Antibody Fv variants against a Camellia sinensis S-protein homolog

The Fv covered a patch of β-strands and adjoining loops on the S-protein homolog from Camellia sinensis. The strands presented mainly aromatic and polar side chains, while the loops offered acidic ones, a leucine and a methionine. All structures and binding outcomes described here were computed, and none was measured.

Target sequence: MKKSFIPLVILTFHLLCSTTMSGLFPSYWVYIINNLPANSNSLQVHCQSKDDDLGMRTLQTNQEFNWFFRVNLIGTTLFFCHFYWNTKDISFAVYDSRLDSYCSTALQDNYCYWSVRADGFYISNDEMTWIEINNWPS

Starting Fv: VH: QVQLVQSGAEVKKPGASVKVSCKAFGYTFTDYRIHWVRQAPGQGLEWVGWINGDNGQTNYAQKFQGRVTMTRDTSISTAYMELSRLRSDDTAVYYCARRVSKIRYLDIWGQGTMVTVSS VL: DIQMTQSPSSVSASVGDRVTIACRASESIYYKLNWYQQRPGKAPQLLIYAADKLQSGVPSRFSGSGSGTDFTLTINSLQPEDFATYYCQQSINQSTTFGGGTKLEIK

HC and LC mark the binder's heavy and light chains, and residues without either label belong to the target. Numbering runs sequentially along each chain and follows no antibody scheme. Each candidate was built on the running best, initially the starting Fv.

1. HC R33K + HC R104N replaced arginines in CDR-H1 and CDR-H3. HC Arg33 had a salt bridge and a backbone hydrogen bond to Glu127, while HC Arg104 lay against target Tyr31 and paired with Glu64 and Glu127. The replacements made predicted binding stronger, and this candidate became the running best. HC Lys33 kept the salt bridge and reached Met128, whereas HC Asn104 only grazed Tyr113 and Glu127. HC Asn52 and LC Gln94 gained hydrogen bonds to Glu127, perhaps offsetting those lost, but neither replacement could be credited separately.

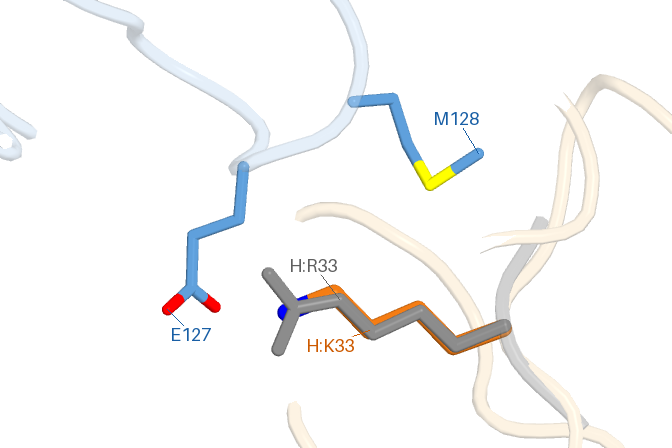
HC R33K beside target Glu127 and Met128, with the old side chain gray, the new one orange and target residues blue. Here and below, any dashes link polar atoms that lie close in one sampled model; a bond that most other predictions lack is treated as absent in the text.

2. HC N104E + LC Q94F changed the loosely engaged HC Asn104 and, in CDR-L3, LC Gln94, which touched Ile33 and hydrogen-bonded to Glu64 and Glu127. Predicted binding by this variant resembled that of the running best, which was retained. LC Phe94 extended its contacts to target Tyr31 and Tyr113, while HC Glu104 sat near the like-charged Glu127. Better packing and charge repulsion may have cancelled out.

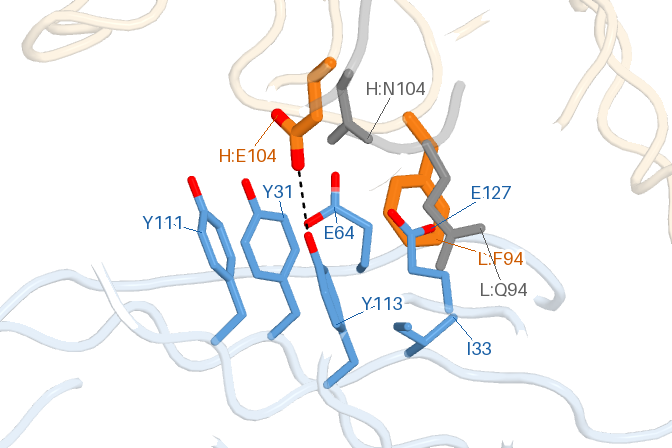
HC N104E + LC Q94F among target Tyr31, Ile33, Glu64, Tyr113 and Glu127.

3. LC Q94D put a shorter, acidic side chain in place of the glutamine that met Ile33, Glu64 and Glu127. What it produced was far weaker predicted binding, and it was dropped. The Fv could not be placed reliably on the target. Since phenylalanine had been tolerated here in a pair, a negative charge between the target's glutamates was a likelier cause than loss of the amide.

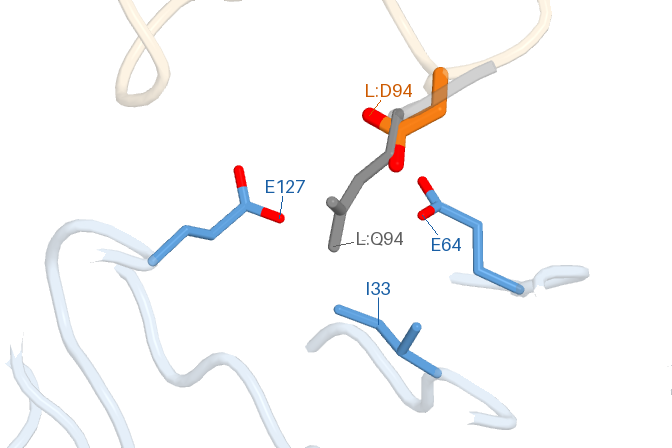
LC Q94D with target Ile33, Glu64 and Glu127.

4. HC N52F + LC K32F introduced phenylalanines into CDR-H2 and CDR-L1. HC Asn52 had touched Met128 and hydrogen-bonded to the Glu127 backbone; LC Lys32 had rested on Trp29 and hydrogen-bonded to Tyr111. Placed in the running best, the pair seemed highly unfavorable to modelled binding and was set aside. No dependable binding geometry emerged. Either ring may have crowded its site, and neither could supply a side-chain hydrogen bond.

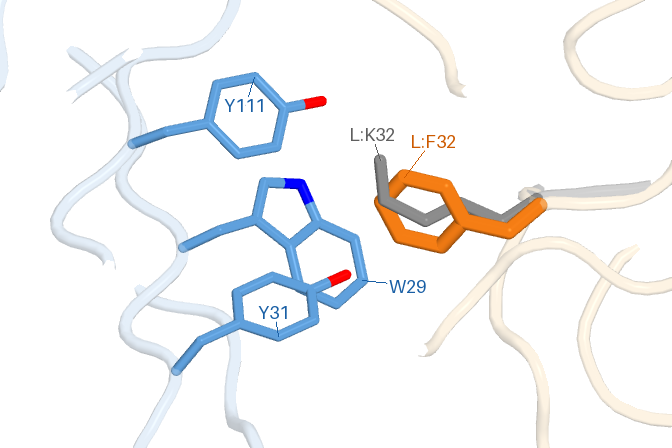
LC K32F, laid onto the earlier design's pose, with target Trp29, Tyr31 and Tyr111.

5. HC Y32T + HC N52D altered HC Tyr32, a CDR-H1 residue that just brushed Met128, and the asparagine bonded to the Glu127 backbone. The replacements made predicted binding far weaker and were not kept. The complex was too uncertain for contacts to be read. An aspartate may have been repelled by the acidic Asp126–Glu127 loop, although losing the tyrosine could also have unsettled CDR-H1.

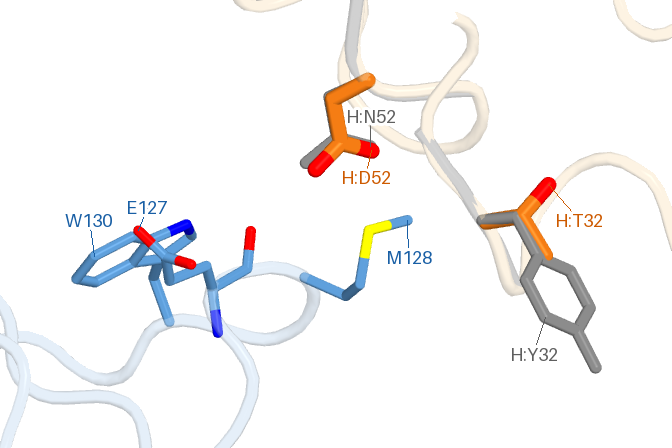
HC Y32T + HC N52D, overlaid on the earlier design's pose, with target Glu127, Met128 and Trp130.

6. LC I92S + LC N93V changed neighbors in CDR-L3. LC Ile92 had leaned on Trp29 and Asn66, its backbone bonded to target Tyr31, and LC Asn93 had touched Glu64. Computed binding by this variant trailed that of the running best by a wide margin, and it was discarded. Its position on the target was unresolved. Loss of hydrophobic cover for Trp29 was a plausible cause, though the valine may have contributed.

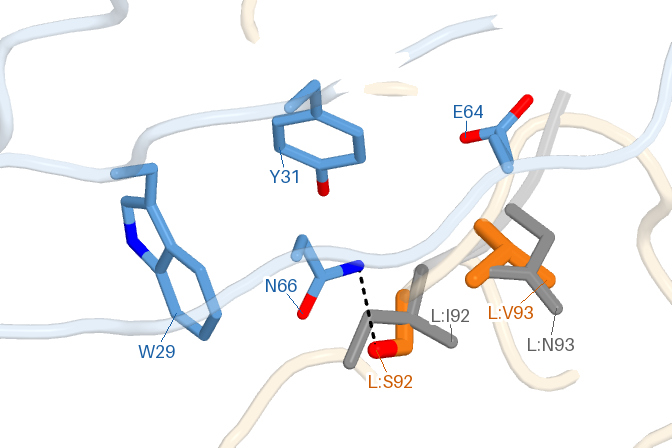
LC I92S + LC N93V near target Trp29, Tyr31, Glu64 and Asn66.

7. HC N52D + HC I103N replaced the asparagine beside Glu127 and Met128 together with the CDR-H3 isoleucine that lay against Leu107. What the pair produced was much weaker predicted binding, so the running best stood. No trustworthy arrangement of the complex was obtained. The aspartate shared with candidate 5 was a natural suspect, but a polar group against Leu107 could also have been costly.

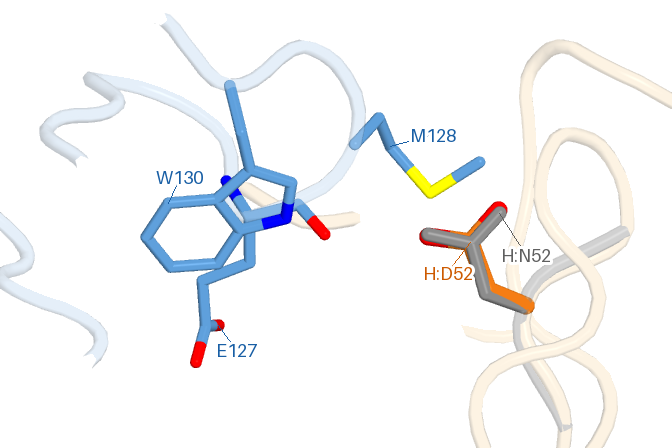
HC N52D, set onto the earlier design's pose, with target Glu127, Met128 and Trp130.

8. HC K102P exchanged a CDR-H3 lysine that ran along Thr105, Leu107 and Asp126. In the running best, this replacement seemed favorable to predicted binding, and it was carried forward. HC Pro102 nestled against Leu107, Tyr111 and Tyr113 and made a backbone hydrogen bond to Tyr113, while HC Ser101 gained one to the Asp126 backbone. The compact nonpolar ring probably suited this aromatic patch and may have steadied the loop.

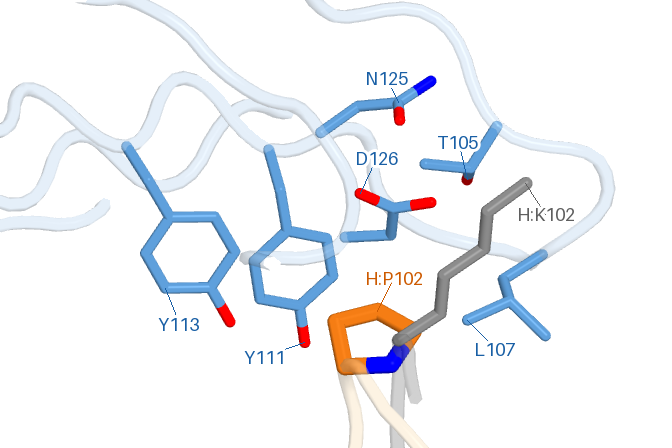
HC K102P among target Thr105, Leu107, Tyr111, Tyr113 and Asp126.

9. HC R99E reversed the charge of a CDR-H3 arginine that formed a salt bridge with Glu127. It made predicted binding no different to speak of, and the arginine stayed. HC Glu99 sat close to the like charge of Glu127, but HC Lys33, HC Asn52 and HC Asn104 gained contacts with that residue. These neighbors may have compensated, suggesting that the salt bridge was dispensable in this setting.

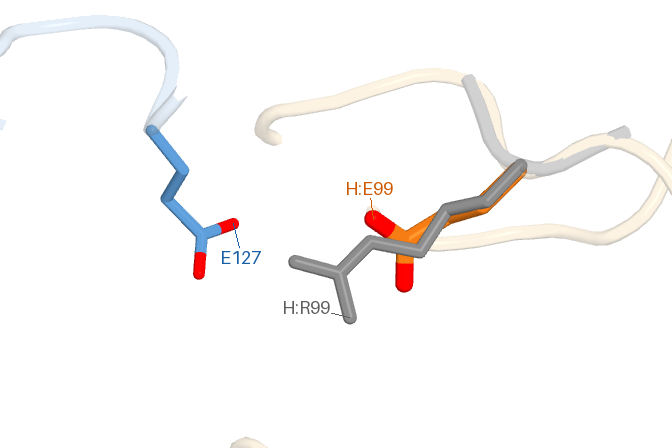
HC R99E next to target Glu127.

10. HC Y32W + LC K32Q enlarged the residue at the fringe of Met128 and neutralized LC Lys32, which lay on Trp29 and hydrogen-bonded to target Tyr31 and Tyr111. Predicted binding by this variant fell far behind that of the running best, and it was not adopted. No reliable docked structure resulted. As in candidate 4, the aromatic patch may have missed the lysine's positive charge, though an accompanying replacement clouded both cases.

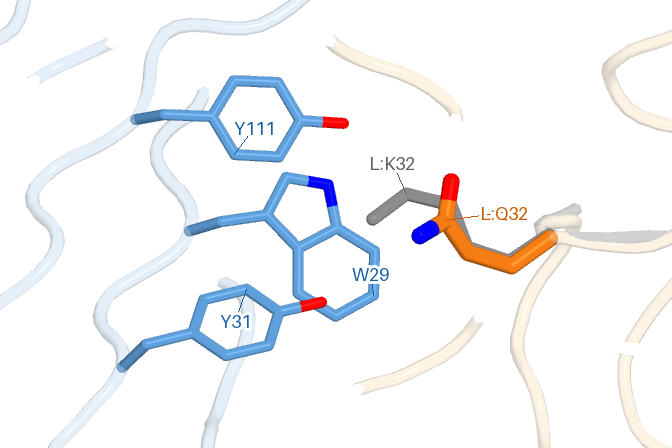
LC K32Q, superimposed on the earlier design's pose, with target Trp29, Tyr31 and Tyr111.

11. HC I103E + HC N104R replaced the isoleucine on Leu107 and the asparagine that skimmed Tyr113 and Glu127. What they produced was far tighter predicted binding, and the candidate became the running best. HC Glu103 still touched Leu107. HC Arg104, the starting residue at that position, lay against target Tyr31 and Tyr113 and formed salt bridges with Glu64 and Glu127, while LC Gln94 gained hydrogen bonds to Asn62 and Glu64. A long cation spanning the glutamates was an appealing explanation, but it was not tested alone, and candidate 1 had improved while losing it.

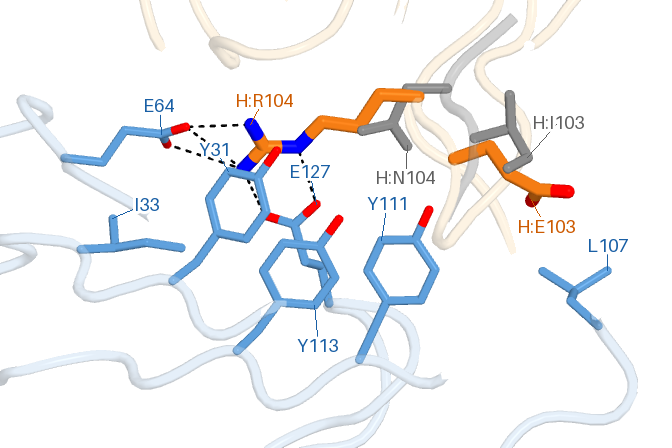
HC I103E + HC N104R with target Tyr31, Glu64, Leu107, Tyr113 and Glu127.

12. HC P102V + LC Y31K changed the proline against Leu107, Tyr111 and Tyr113, along with LC Tyr31 in CDR-L1, which touched Phe68 and hydrogen-bonded to Trp29 and Asp109. The pair seemed strongly unfavorable to computed binding when placed in the running best, and was left out. HC Val102 kept the backbone bond to Tyr113 and much of the packing, whereas LC Lys31 found no stable partner. The lost tyrosine contacts were therefore the likelier cause.

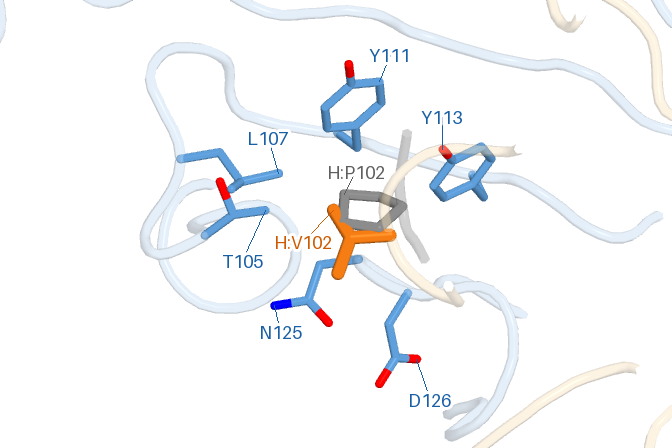
HC P102V beside target Thr105, Leu107, Tyr111 and Tyr113.

13. HC N52D + LC Y31K replaced the asparagine resting on Met128 and the tyrosine engaging Trp29, Phe68 and Asp109. Together they made predicted binding far weaker, and neither was retained. Neither new side chain held a lasting contact, and HC Lys33 lost its hold on Glu127 and Met128. New hydrogen bonds from HC Gln57 and HC Thr58 to Asn62 apparently could not make up for disruption on both sides of the site.

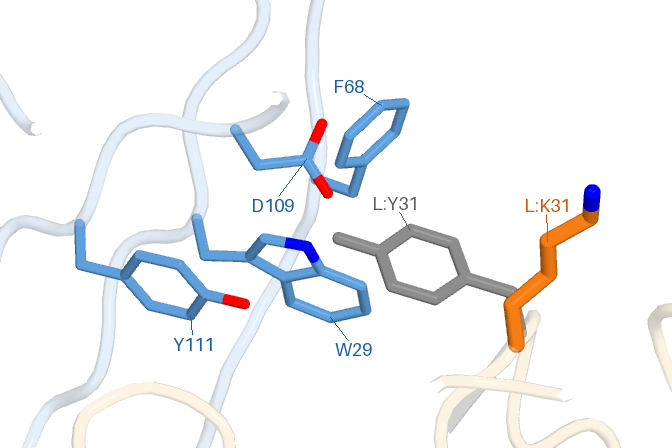
LC Y31K with target Trp29, Phe68, Asp109 and Tyr111.

14. HC T30I + HC R99Y exchanged a CDR-H1 threonine at the edge of Met128 and the arginine paired with Glu127. Modelled binding by this variant trailed that of the running best, which stayed in place. HC Ile30 remained peripheral, HC Tyr99 scarcely reached Glu127, and LC Gln94 traded contacts with Asn62 and Glu64 for a bond to Glu127. Because glutamate had been tolerated at HC position 99, the ring's bulk or the isoleucine may have mattered more than the missing salt bridge.

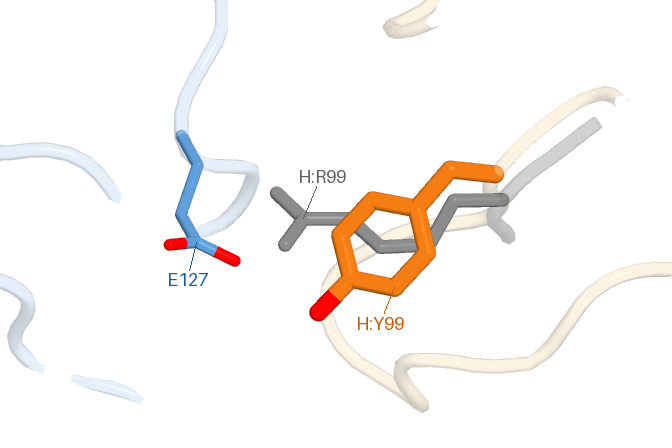
HC R99Y beside target Glu127.

15. HC D54M replaced a CDR-H2 aspartate in marginal contact with Met128. What it produced was essentially unaltered predicted binding, and it was not carried forward. HC Met54 settled against Met128 with no contact changes elsewhere. This added nonpolar contact was perhaps too peripheral to matter.

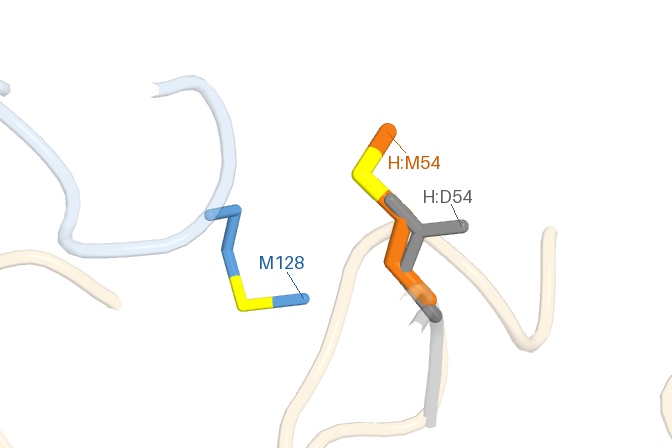
HC D54M next to target Met128.

16. LC Y31E substituted an acid for the tyrosine that met Trp29, Phe68 and Asp109. Placed in the running best, it seemed unfavorable to predicted binding, and the tyrosine was kept. LC Glu31 lost those contacts and sat near the like-charged Asp109, while LC Lys32 no longer pressed against Tyr111. Loss of the ring and its hydroxyl probably accounted for the decline, with repulsion a possible addition.

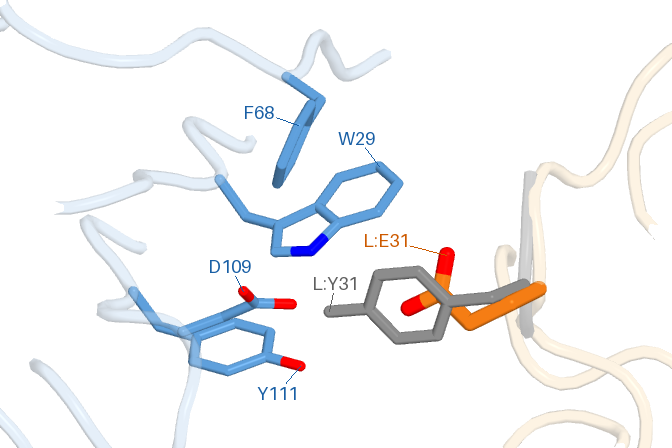
LC Y31E among target Trp29, Phe68, Asp109 and Tyr111.

17. HC E103V + LC Y31K changed the glutamate against Leu107 and the same tyrosine over Trp29, Phe68 and Asp109. The replacements made computed binding far weaker and were dropped. HC Val103 made only glancing contact with Leu107 and Tyr111, and LC Lys31 again had no consistent partner despite the nearby Asp109. A complementary charge apparently could not stand in for the aromatic ring, although the valine may have shared the blame.

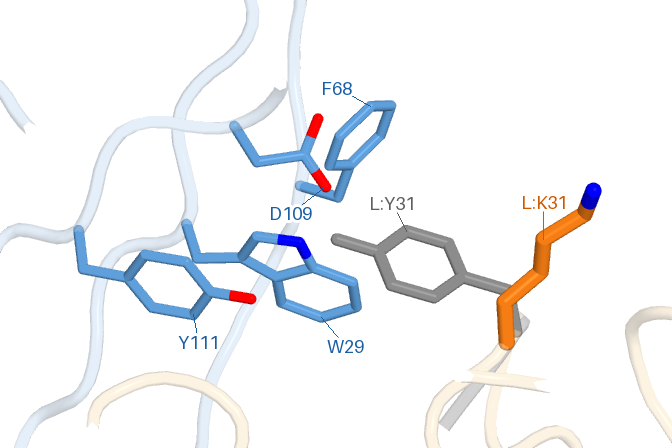
LC Y31K near target Trp29, Phe68, Asp109 and Tyr111.

The best design overall was candidate 11, which differed from the start by HC R33K + HC K102P + HC I103E, with HC position 104 back at arginine. Its predicted binding was far stronger than that of the starting Fv, and its interface was modelled with confidence.

Final Fv: VH: QVQLVQSGAEVKKPGASVKVSCKAFGYTFTDYKIHWVRQAPGQGLEWVGWINGDNGQTNYAQKFQGRVTMTRDTSISTAYMELSRLRSDDTAVYYCARRVSPERYLDIWGQGTMVTVSS VL: DIQMTQSPSSVSASVGDRVTIACRASESIYYKLNWYQQRPGKAPQLLIYAADKLQSGVPSRFSGSGSGTDFTLTINSLQPEDFATYYCQQSINQSTTFGGGTKLEIK

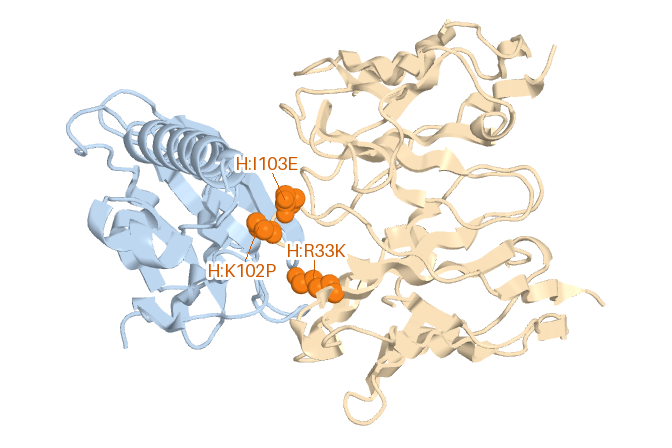
The whole final complex, with the target pale blue, the binder pale orange and side chains that differ from the start as orange spheres.

Against the target's acidic residues, the predictions favored positive side chains: HC Lys33 at Glu127 and HC Arg104 between Glu64 and Glu127, although each arrived with another replacement. HC Arg99 also paired with Glu127, but its charge appeared less important. Against Leu107, Tyr111 and Tyr113, they favored a compact nonpolar residue, with HC Pro102 the only gain traced to a single replacement. The neighboring HC position 103 accommodated glutamate. Around Trp29, they favored an aromatic, hydrogen-bonding LC Tyr31 and, on the evidence of paired replacements, a cationic LC Lys32 and a hydrophobic LC Ile92. Neutral amides suited HC position 52 beside Met128 and LC position 94 beside Glu64.

The predictions argued most directly against aspartate at LC position 94 and glutamate at LC position 31. Every pair containing lysine at LC position 31, or removing HC Asn52 or LC Lys32, also had far weaker predicted binding. Extra nonpolar contact with Met128 from HC position 54 brought no predicted benefit.